# A nanobody against a Prochlorococcus thioredoxin family protein

The target is a thioredoxin family protein from Prochlorococcus, possibly a single domain of it.

Target sequence: MNSEVLILYSRKGCCLCQTLEKKLSRICLDNLNPSIELTIVDIDSKTVSLDIQMKYTNEVPVIVLDSTRLLKKIELPRVSPRLKEDMLLSWIQKNLNILYKKV

The site centres on a strand running from E37 to D42. Around it lie a helical stretch bearing E21, L24 and S25, and loops bearing K12, I27, L29, S45 and T47.

Starting nanobody, numbered sequentially along its chain: QVQLVESGGGLVQAGGSLRLACIASGRTSSLKMTAWFRQAPGKEREFVAAIDRSDGSTYYGESVKGRFTISRDNAKNTVYLQMNRLKPEDTAVYFCAAGKIRRNEYYEASSYDFWGQGTQVTVSS

Backbone model:
């Protein structure tokens, strides 16, 4: 079973996080290859492990690929705050191509 | 646009059971999460249960775990809440909610985009 997940680590009150969440909610992730599911994770949630909180609490927003196919979690480059909605889908696809090609 | 309609509420004696239904209509294929919340008079709204539509995972509030079961009927676009061993403290208006994005904070009302009007559940002693 190939269950590929993009995780957006986010925080309430983070303007950059809120902007990125809005952009992600408006694009069609079904067009990505491989097929990938988005989950938004509040870094401050009690269900988030201490390791993750320590790693990303001052870094949000961060996009992480959690890949069962590659058997690892891989951070994507930090998203430019200037990256427009219509370019975000292609930017994600470009990064996925790089990550899956190395395997 | 998604509309949610709750049904199945009513009056029941303590120890009894009820099954609530949440029927979704409209663009229901966009929904990722469905949940039940409840609000008793004078209290804040409380998370009851949630179901992830993609993998079928279920989540429960501590006060209802072991007594309530959330389930989905794919053919009817309906999510059910089976409530067993009801107690007077379960008396509340029960709301169905649904969200378009998976969020790890399934227990927070702000994670949900669409809401039903609520159905009253009254448990007498």
């Amino acid at each position: 079973m190939n269950s590929e997940v993009l995780i957006l680590y986010s925080r309430k009150g983070c303007c950059l996080c809120q902007t990125l969440e809005k952009k992600l909610s408006r694009i069609c992730l079904d067009n990505l290859n491989p097929s990938i599911e988005l989950t938004i994770v509040d870094i401050d949630s009690k269900t988030v492990s201490l390791d993750i909180q320590m790693k990303y609490t001052n870094e949000v927003p961060v996009i992480v690929l959690d890949s069962t196919r590659l058997l690892k979690k891989i951070e994507l480059p930090r998203v430019s705050p200037r990256l427009k909605e219509d370019m975000l889908l292609s930017w994600i696809q470009k990064n996925l191509n790089i990550l899956y090609k190395k395997v | 646009q998604v509309q949610l309609v709750e049904s199945g509420g009513g009056l029941v004696q303590a120890g009894g059971s009820l099954r609530l239904a949440c029927i979704a209509s409209g663009r229901t294929s966009s929904l990722k999460m469905t949940a039940w919340f409840r609000q008793a008079p004078g209290k804040e709204r409380e998370f009851v249960a949630a179901i992830d539509r993609s993998d079928g995972s279920t989540y429960y509030g501590e006060s209802v775990k072991g007594r309530f079961t959330i389930s989905r009927d794919n053919a009817k676009n309906t999510v059910y809440l089976q409530m067993n061993r009801l107690k007077p403290e379960d008396t509340a208006v029960y709301f169905c909610a649904a969200g378009k994005i998976r969020r790890n904070e399934y227990y927070e009302a702000s994670s949900y985009d669409f809401w039903g009007q609520g159905t009253q559940v009254t448990v007498s002693s």

Nothing here is tested at the bench: every structure and every effect on binding is a model's prediction.

The binder reaches the site mainly through CDR3, which holds every substituted position except 32 (CDR1) and 54 (CDR2). Each design is built on, and compared with, the best so far, called the template. The template changes only where stated.

## CDR3 along the target's strand

Q: Do S54I, R103Y and N104L weaken the binder's hold on the target?

A: Yes, the predicted hold is far weaker, and the model cannot place the binder reliably. In the template, S54 hydrogen-bonds to target E37, R103 forms a salt bridge with target E21, and N104 hydrogen-bonds to target T47. The replacements cannot supply the same chemistry, though none can be blamed alone.

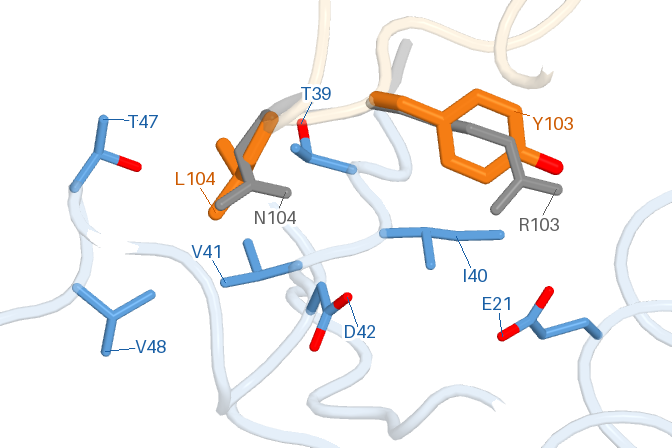
N104L and R103Y overlaid on the template's pose near target E21, I40 and T47, with old side chains gray, new ones orange and target residues blue. Throughout, dashed lines are the polar contacts of just the one model drawn; the text follows the consensus of the predictions, so the two can differ.

Q: Do I101L and R103G improve binding?

A: No, predicted binding is far worse, with no dependable pose. I101 normally rests against target S25 and I40. Leucine reshapes that contact, while glycine removes the side chain that reaches target E21 and covers I40, plausibly the greater loss.

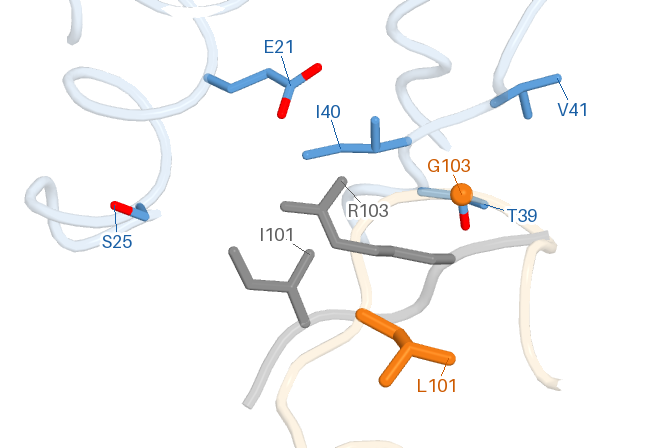
R103G and I101L overlaid on the template's pose near target E21, S25 and I40.

Q: If we make R102K, do we lose affinity?

A: Yes, predicted affinity falls steeply, and the pose becomes uncertain. R102 pairs backbone to backbone with target I40 and hydrogen-bonds to target T39. Lysine keeps the charge but is shorter, so the T39 bond may matter in this template.

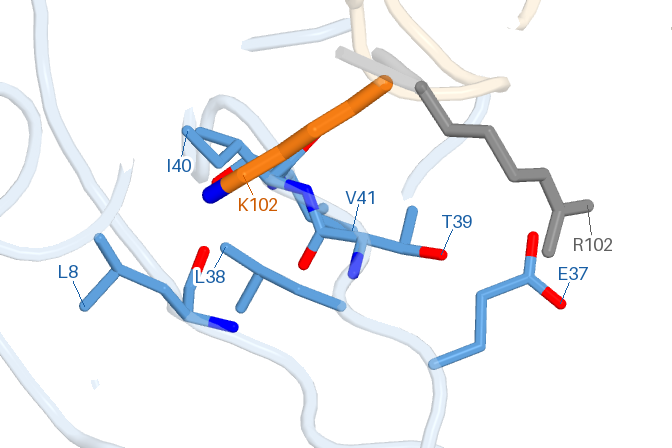
R102K overlaid on the template's pose near target T39 and I40.

Q: Does the binder do better with N104S?

A: No, it is predicted to do far worse, with no trustworthy placement. N104 also pairs with the backbone of target I40, lying against V41 and bonding to T47. In this setting, serine may be too small to substitute.

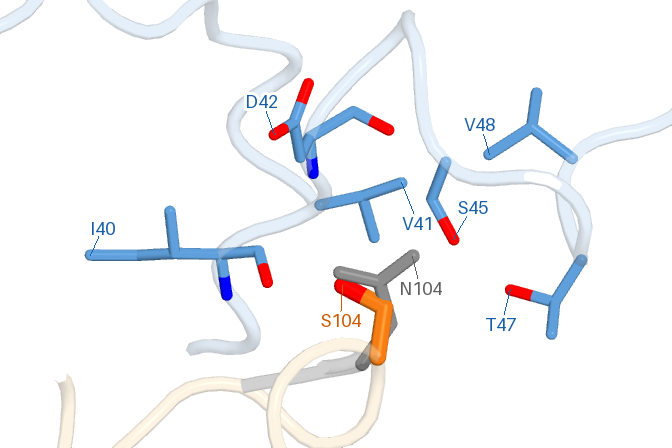
N104S overlaid on the template's pose near target I40, V41 and T47.

Q: Do N104E and E108F loosen the hold?

A: Yes, the modelled hold is much looser, and no reliable pose emerges. Glutamate brings negative charge near target D42, and phenylalanine cannot keep E108's salt bridge to target K12. Either could be responsible.

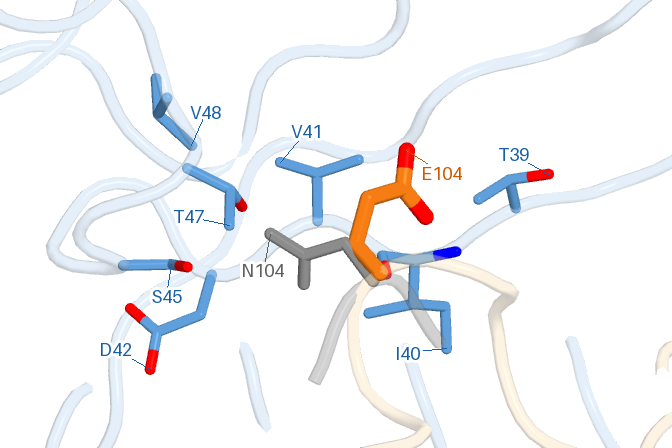
N104E overlaid on the template's pose near target V41, D42 and T47.

Q: What about S54R with R102Y: does binding go up?

A: No, predicted binding stays about the same. Y102 keeps the backbone pairing with target I40 and leans on T39 without bonding to it. R54 gives up serine's bond to target E37, lies against it instead, and bonds to T39, perhaps compensating.

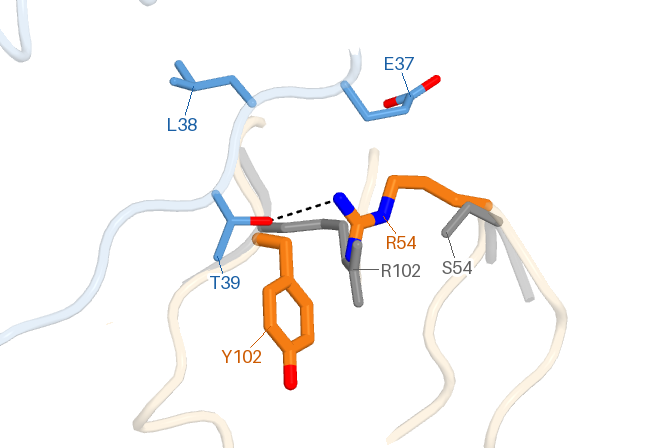
R102Y and S54R beside target E37, L38 and T39.

## The flanks of the strand

Q: Does E105Y cost affinity?

A: Yes, a great deal in the prediction, and the binder has no convincing placement. E105 lies against target S45 and the like-charged D42. Removing that repulsion sounds helpful, but the ring may not fit, and the acid may be useful near target K12.

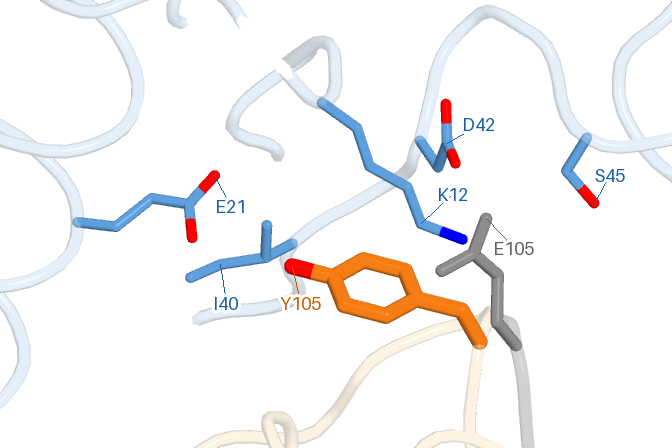
E105Y beside target K12, D42 and S45.

Q: Does the binder bind better with K32R?

A: Yes, it is predicted to bind better, and this becomes the template. K32 has no lasting target contact, and R32 only grazes target D30. Arginine's reach may suit this acidic flank, but so faint a contact does not explain the gain.

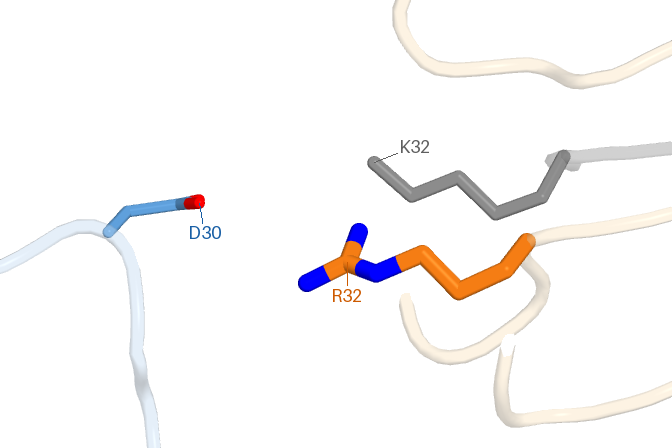
K32R beside target D30.

Q: Do R102K and E105D reduce the hold?

A: No, the predicted hold is about unchanged, though the pose moves. K102 keeps its backbone pairing but loses the bond to target T39. D105 trades hydrogen bonds to target D42 and S45 for a salt bridge with K12. Binder R32 gains a salt bridge to target E37, while binder N104 exchanges target T47 for the D42 backbone. Lysine at 102 is thus tolerable in this company.

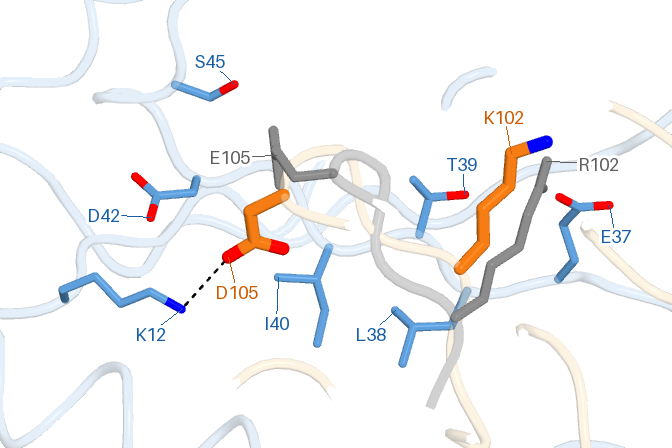
E105D and R102K beside target K12, T39, I40 and D42.

Q: Do I101Y and E105D raise binding?

A: Yes, predicted binding goes up, giving a new template. I101 contacts target L24, S25, L38 and I40. Y101 leaves S25, reaches L29 and hydrogen-bonds to the L24 backbone, apparently suiting a greasy patch with a polar rim. The pose shifts, and D105 again bridges to target K12, which binder E108 releases. Binder R32 pairs with target E37, and binder K100 bonds to the target's I27 backbone. Comparison with the previous design points toward the tyrosine, without isolating it.

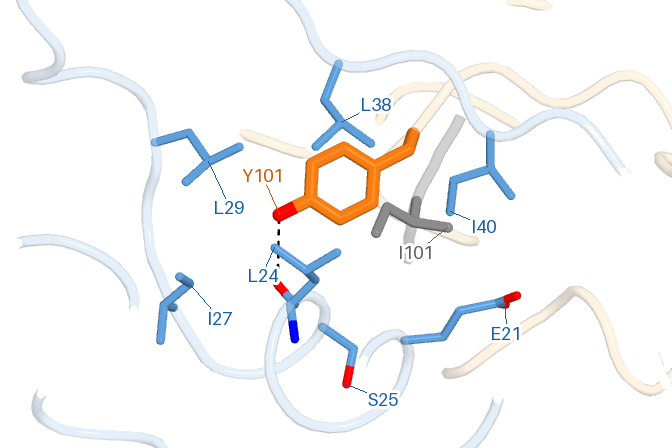
I101Y among target L24, L29, L38 and I40.

## CDR3 between the strand and the neighbouring loops

Q: If we now combine R102K and N104S, is affinity lost?

A: No, predicted affinity is roughly kept. Both positions retain their backbone pairing with target I40. S104 lies against target V41 but no longer D42, keeps the D42 backbone bond, and adds bonds to S45 and T47. Binder Y106 and Y107 gain contacts with that loop, while binder S111 loses its bond to target K12. Substitutions that hurt the starting design are accommodated here.

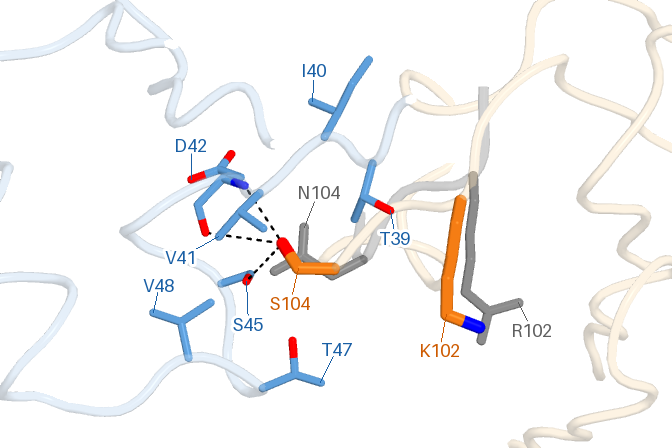
N104S and R102K beside target T39, I40, S45 and T47.

Q: Is binding better with R102K, E108T and S111V?

A: Yes, the model favors this design, and it becomes the template. K102 leaves target T39 but stays paired with I40. T108 settles against target K12, which E108 only brushed, while V111 merely skims K12 in place of serine's hydrogen bond. Binder S110 loses its K12 bond too. These contacts do not clearly explain the gain or assign it to one substitution.

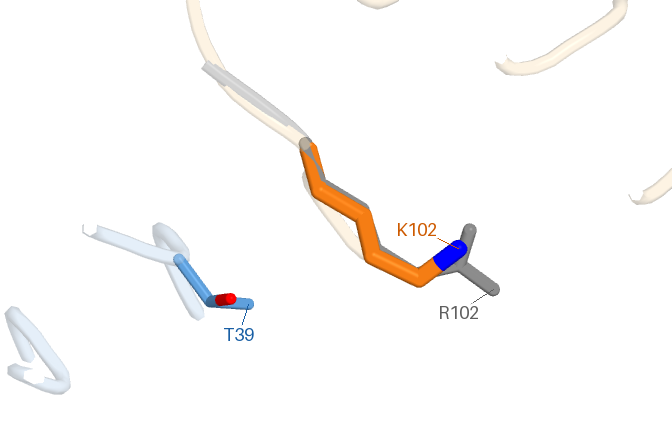
R102K beside target T39.

Q: Does R103Y alone weaken the hold?

A: Yes, the predicted hold is far weaker, with no settled pose. Tyrosine might cover target I40 as R103 does, but cannot form its salt bridge to E21. Every replacement tried here removes the positive charge, suggesting that this pairing is an anchor.

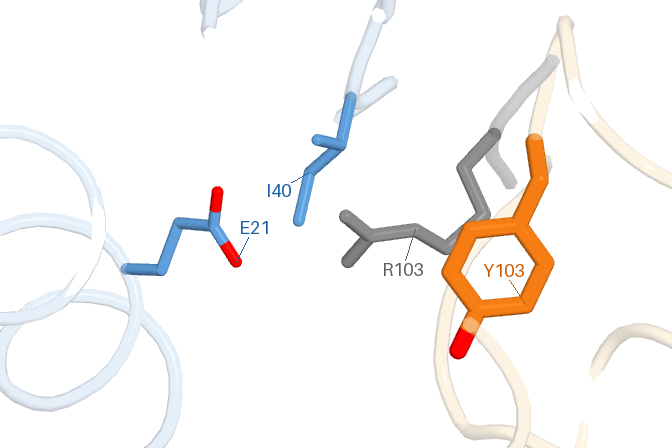
R103Y beside target E21 and I40.

Q: Do N104S and A109T help binding?

A: No, predicted binding is worse. Serine again adds bonds to target S45 and T47, and position 109 has no lasting target contact before or after. However, binder K100 loses target S25 and I27, and binder Y101 lies less closely against target L24. Gains at one end of the site may come at the other's expense.

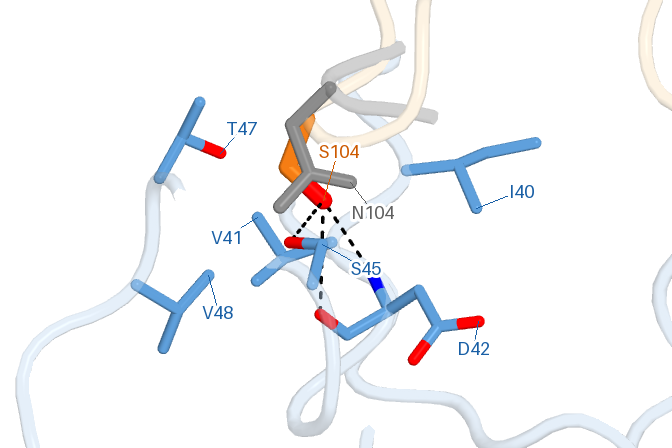
N104S beside target V41, D42, S45 and T47.

## The rim and the core of the site

Q: With V111W and D113L, do we lose affinity?

A: Yes, computed affinity drops sharply. V111 and D113 lightly touch target K12 and S25 respectively, and neither replacement keeps a stable contact. Binder Y101 swaps its bond to the target's L24 backbone for one to E21, and binder K100 loses target S25 and I27. The substitutions may act indirectly by reshaping CDR3.

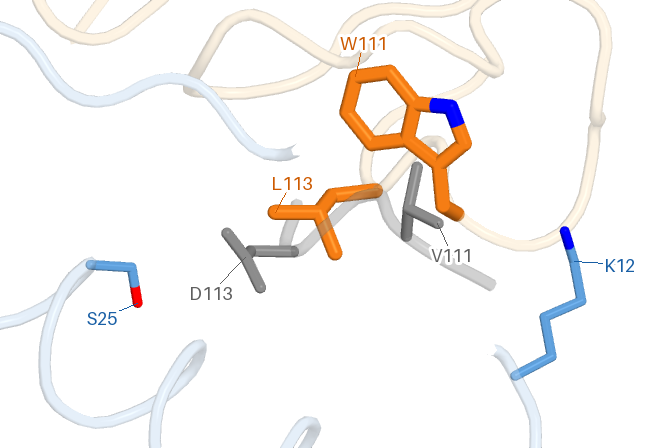
V111W and D113L near target K12 and S25.

Q: Does the binder fare better with Y101I, N104S and D113Q?

A: No, it is predicted to fare far worse, and its placement is unreliable. Isoleucine lacks the hydroxyl and reach that Y101 offers around target L24 and L29. N104's fit against target D42 and D113's faint contact with target S25 are also at stake, so the cause is unresolved.

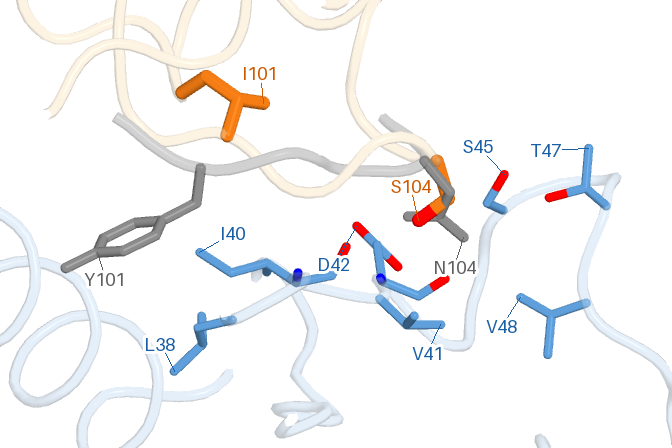
Y101I and N104S overlaid on the template's pose near target L38, I40 and D42.

Q: Do N104F and D105I loosen the hold?

A: Yes, the modelled hold is greatly reduced, with no credible pose. N104 bonds to the target's D42 backbone, and D105 bridges to target K12. Two hydrophobic side chains probably suit this polar corner poorly.

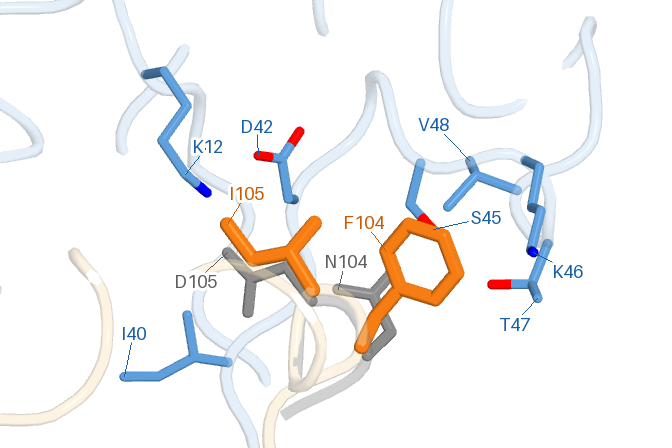
N104F and D105I overlaid on the template's pose near target K12, D42 and T47.

Q: Does S54G improve binding?

A: No, predicted binding is about the same. In this template S54 no longer holds target E37, and glycine makes no lasting contact either, so there seems little to lose.

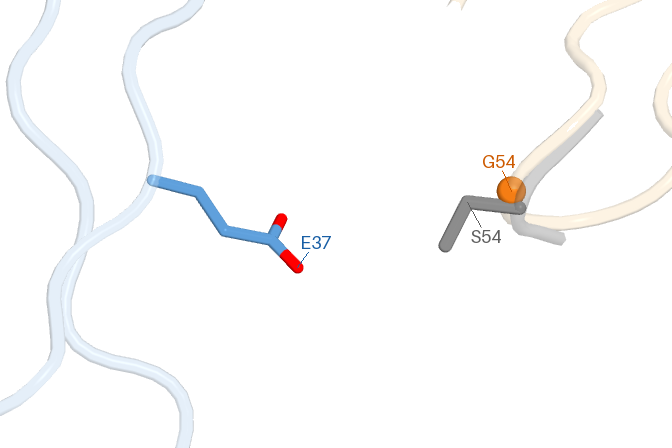
S54G near target E37.

Q: Does D105V cost affinity?

A: Yes, predicted affinity falls heavily, and the pose is uncertain. Valine is close to aspartate in size and would remove the repulsion with target D42, but cannot bridge to target K12. Together with the tyrosine and isoleucine results, this suggests that the acid is worth its awkward neighbour.

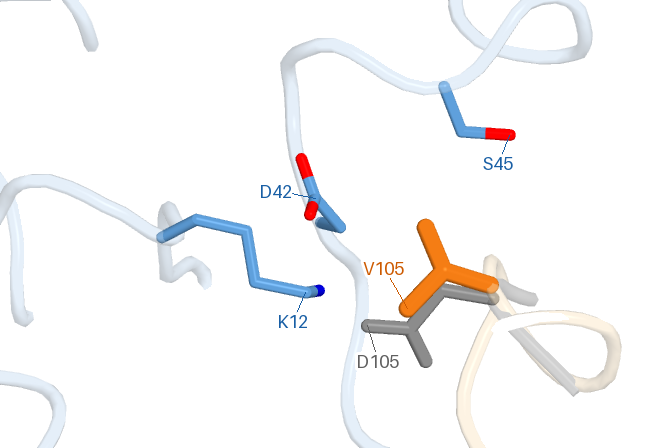
D105V overlaid on the template's pose near target K12, D42 and S45.

## What this target wants

The best design carries K32R, I101Y, R102K, E105D, E108T and S111V. It is predicted to bind far better than the start, with a confidently modelled interface.

Final nanobody: QVQLVESGGGLVQAGGSLRLACIASGRTSSLRMTAWFRQAPGKEREFVAAIDRSDGSTYYGESVKGRFTISRDNAKNTVYLQMNRLKPEDTAVYFCAAGKYKRNDYYTASVYDFWGQGTQVTVSS

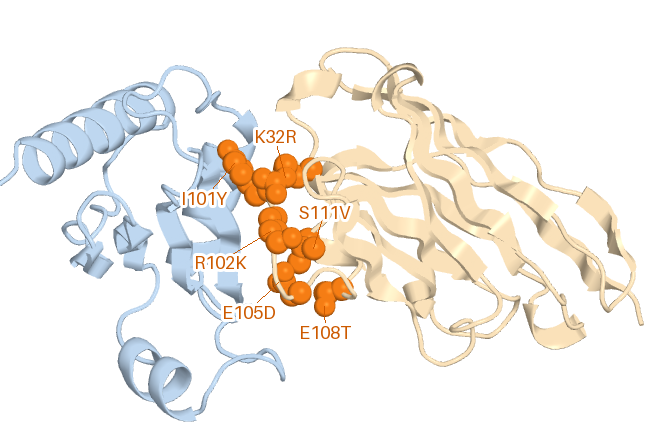
The final complex, with the target pale blue, the binder pale orange and side chains that differ from the start as orange spheres.

The predictions favor a CDR3 whose backbone pairs with target I40 through positions 102 and 104. The side chain at 102 can vary, depending on its surroundings. Asparagine is the safest choice at 104: serine is tolerated in only one setting, and designs with leucine, glutamate or phenylalanine all fare badly.

Around that core, they favor complementary charges: R103 for target E21, an acid at 105 for target K12, and R32 for target E37. Binder Y101 covers the target's hydrophobic L24, L29, L38 and I40, while binder K100 bonds to the backbone along that patch's edge. Binder T108 rests against target K12, and position 54 appears permissive.

The predictions argue against removing the charge at 103 or 105, against hydrophobic side chains at 104, and against placing large greasy residues at 111 and 113 together.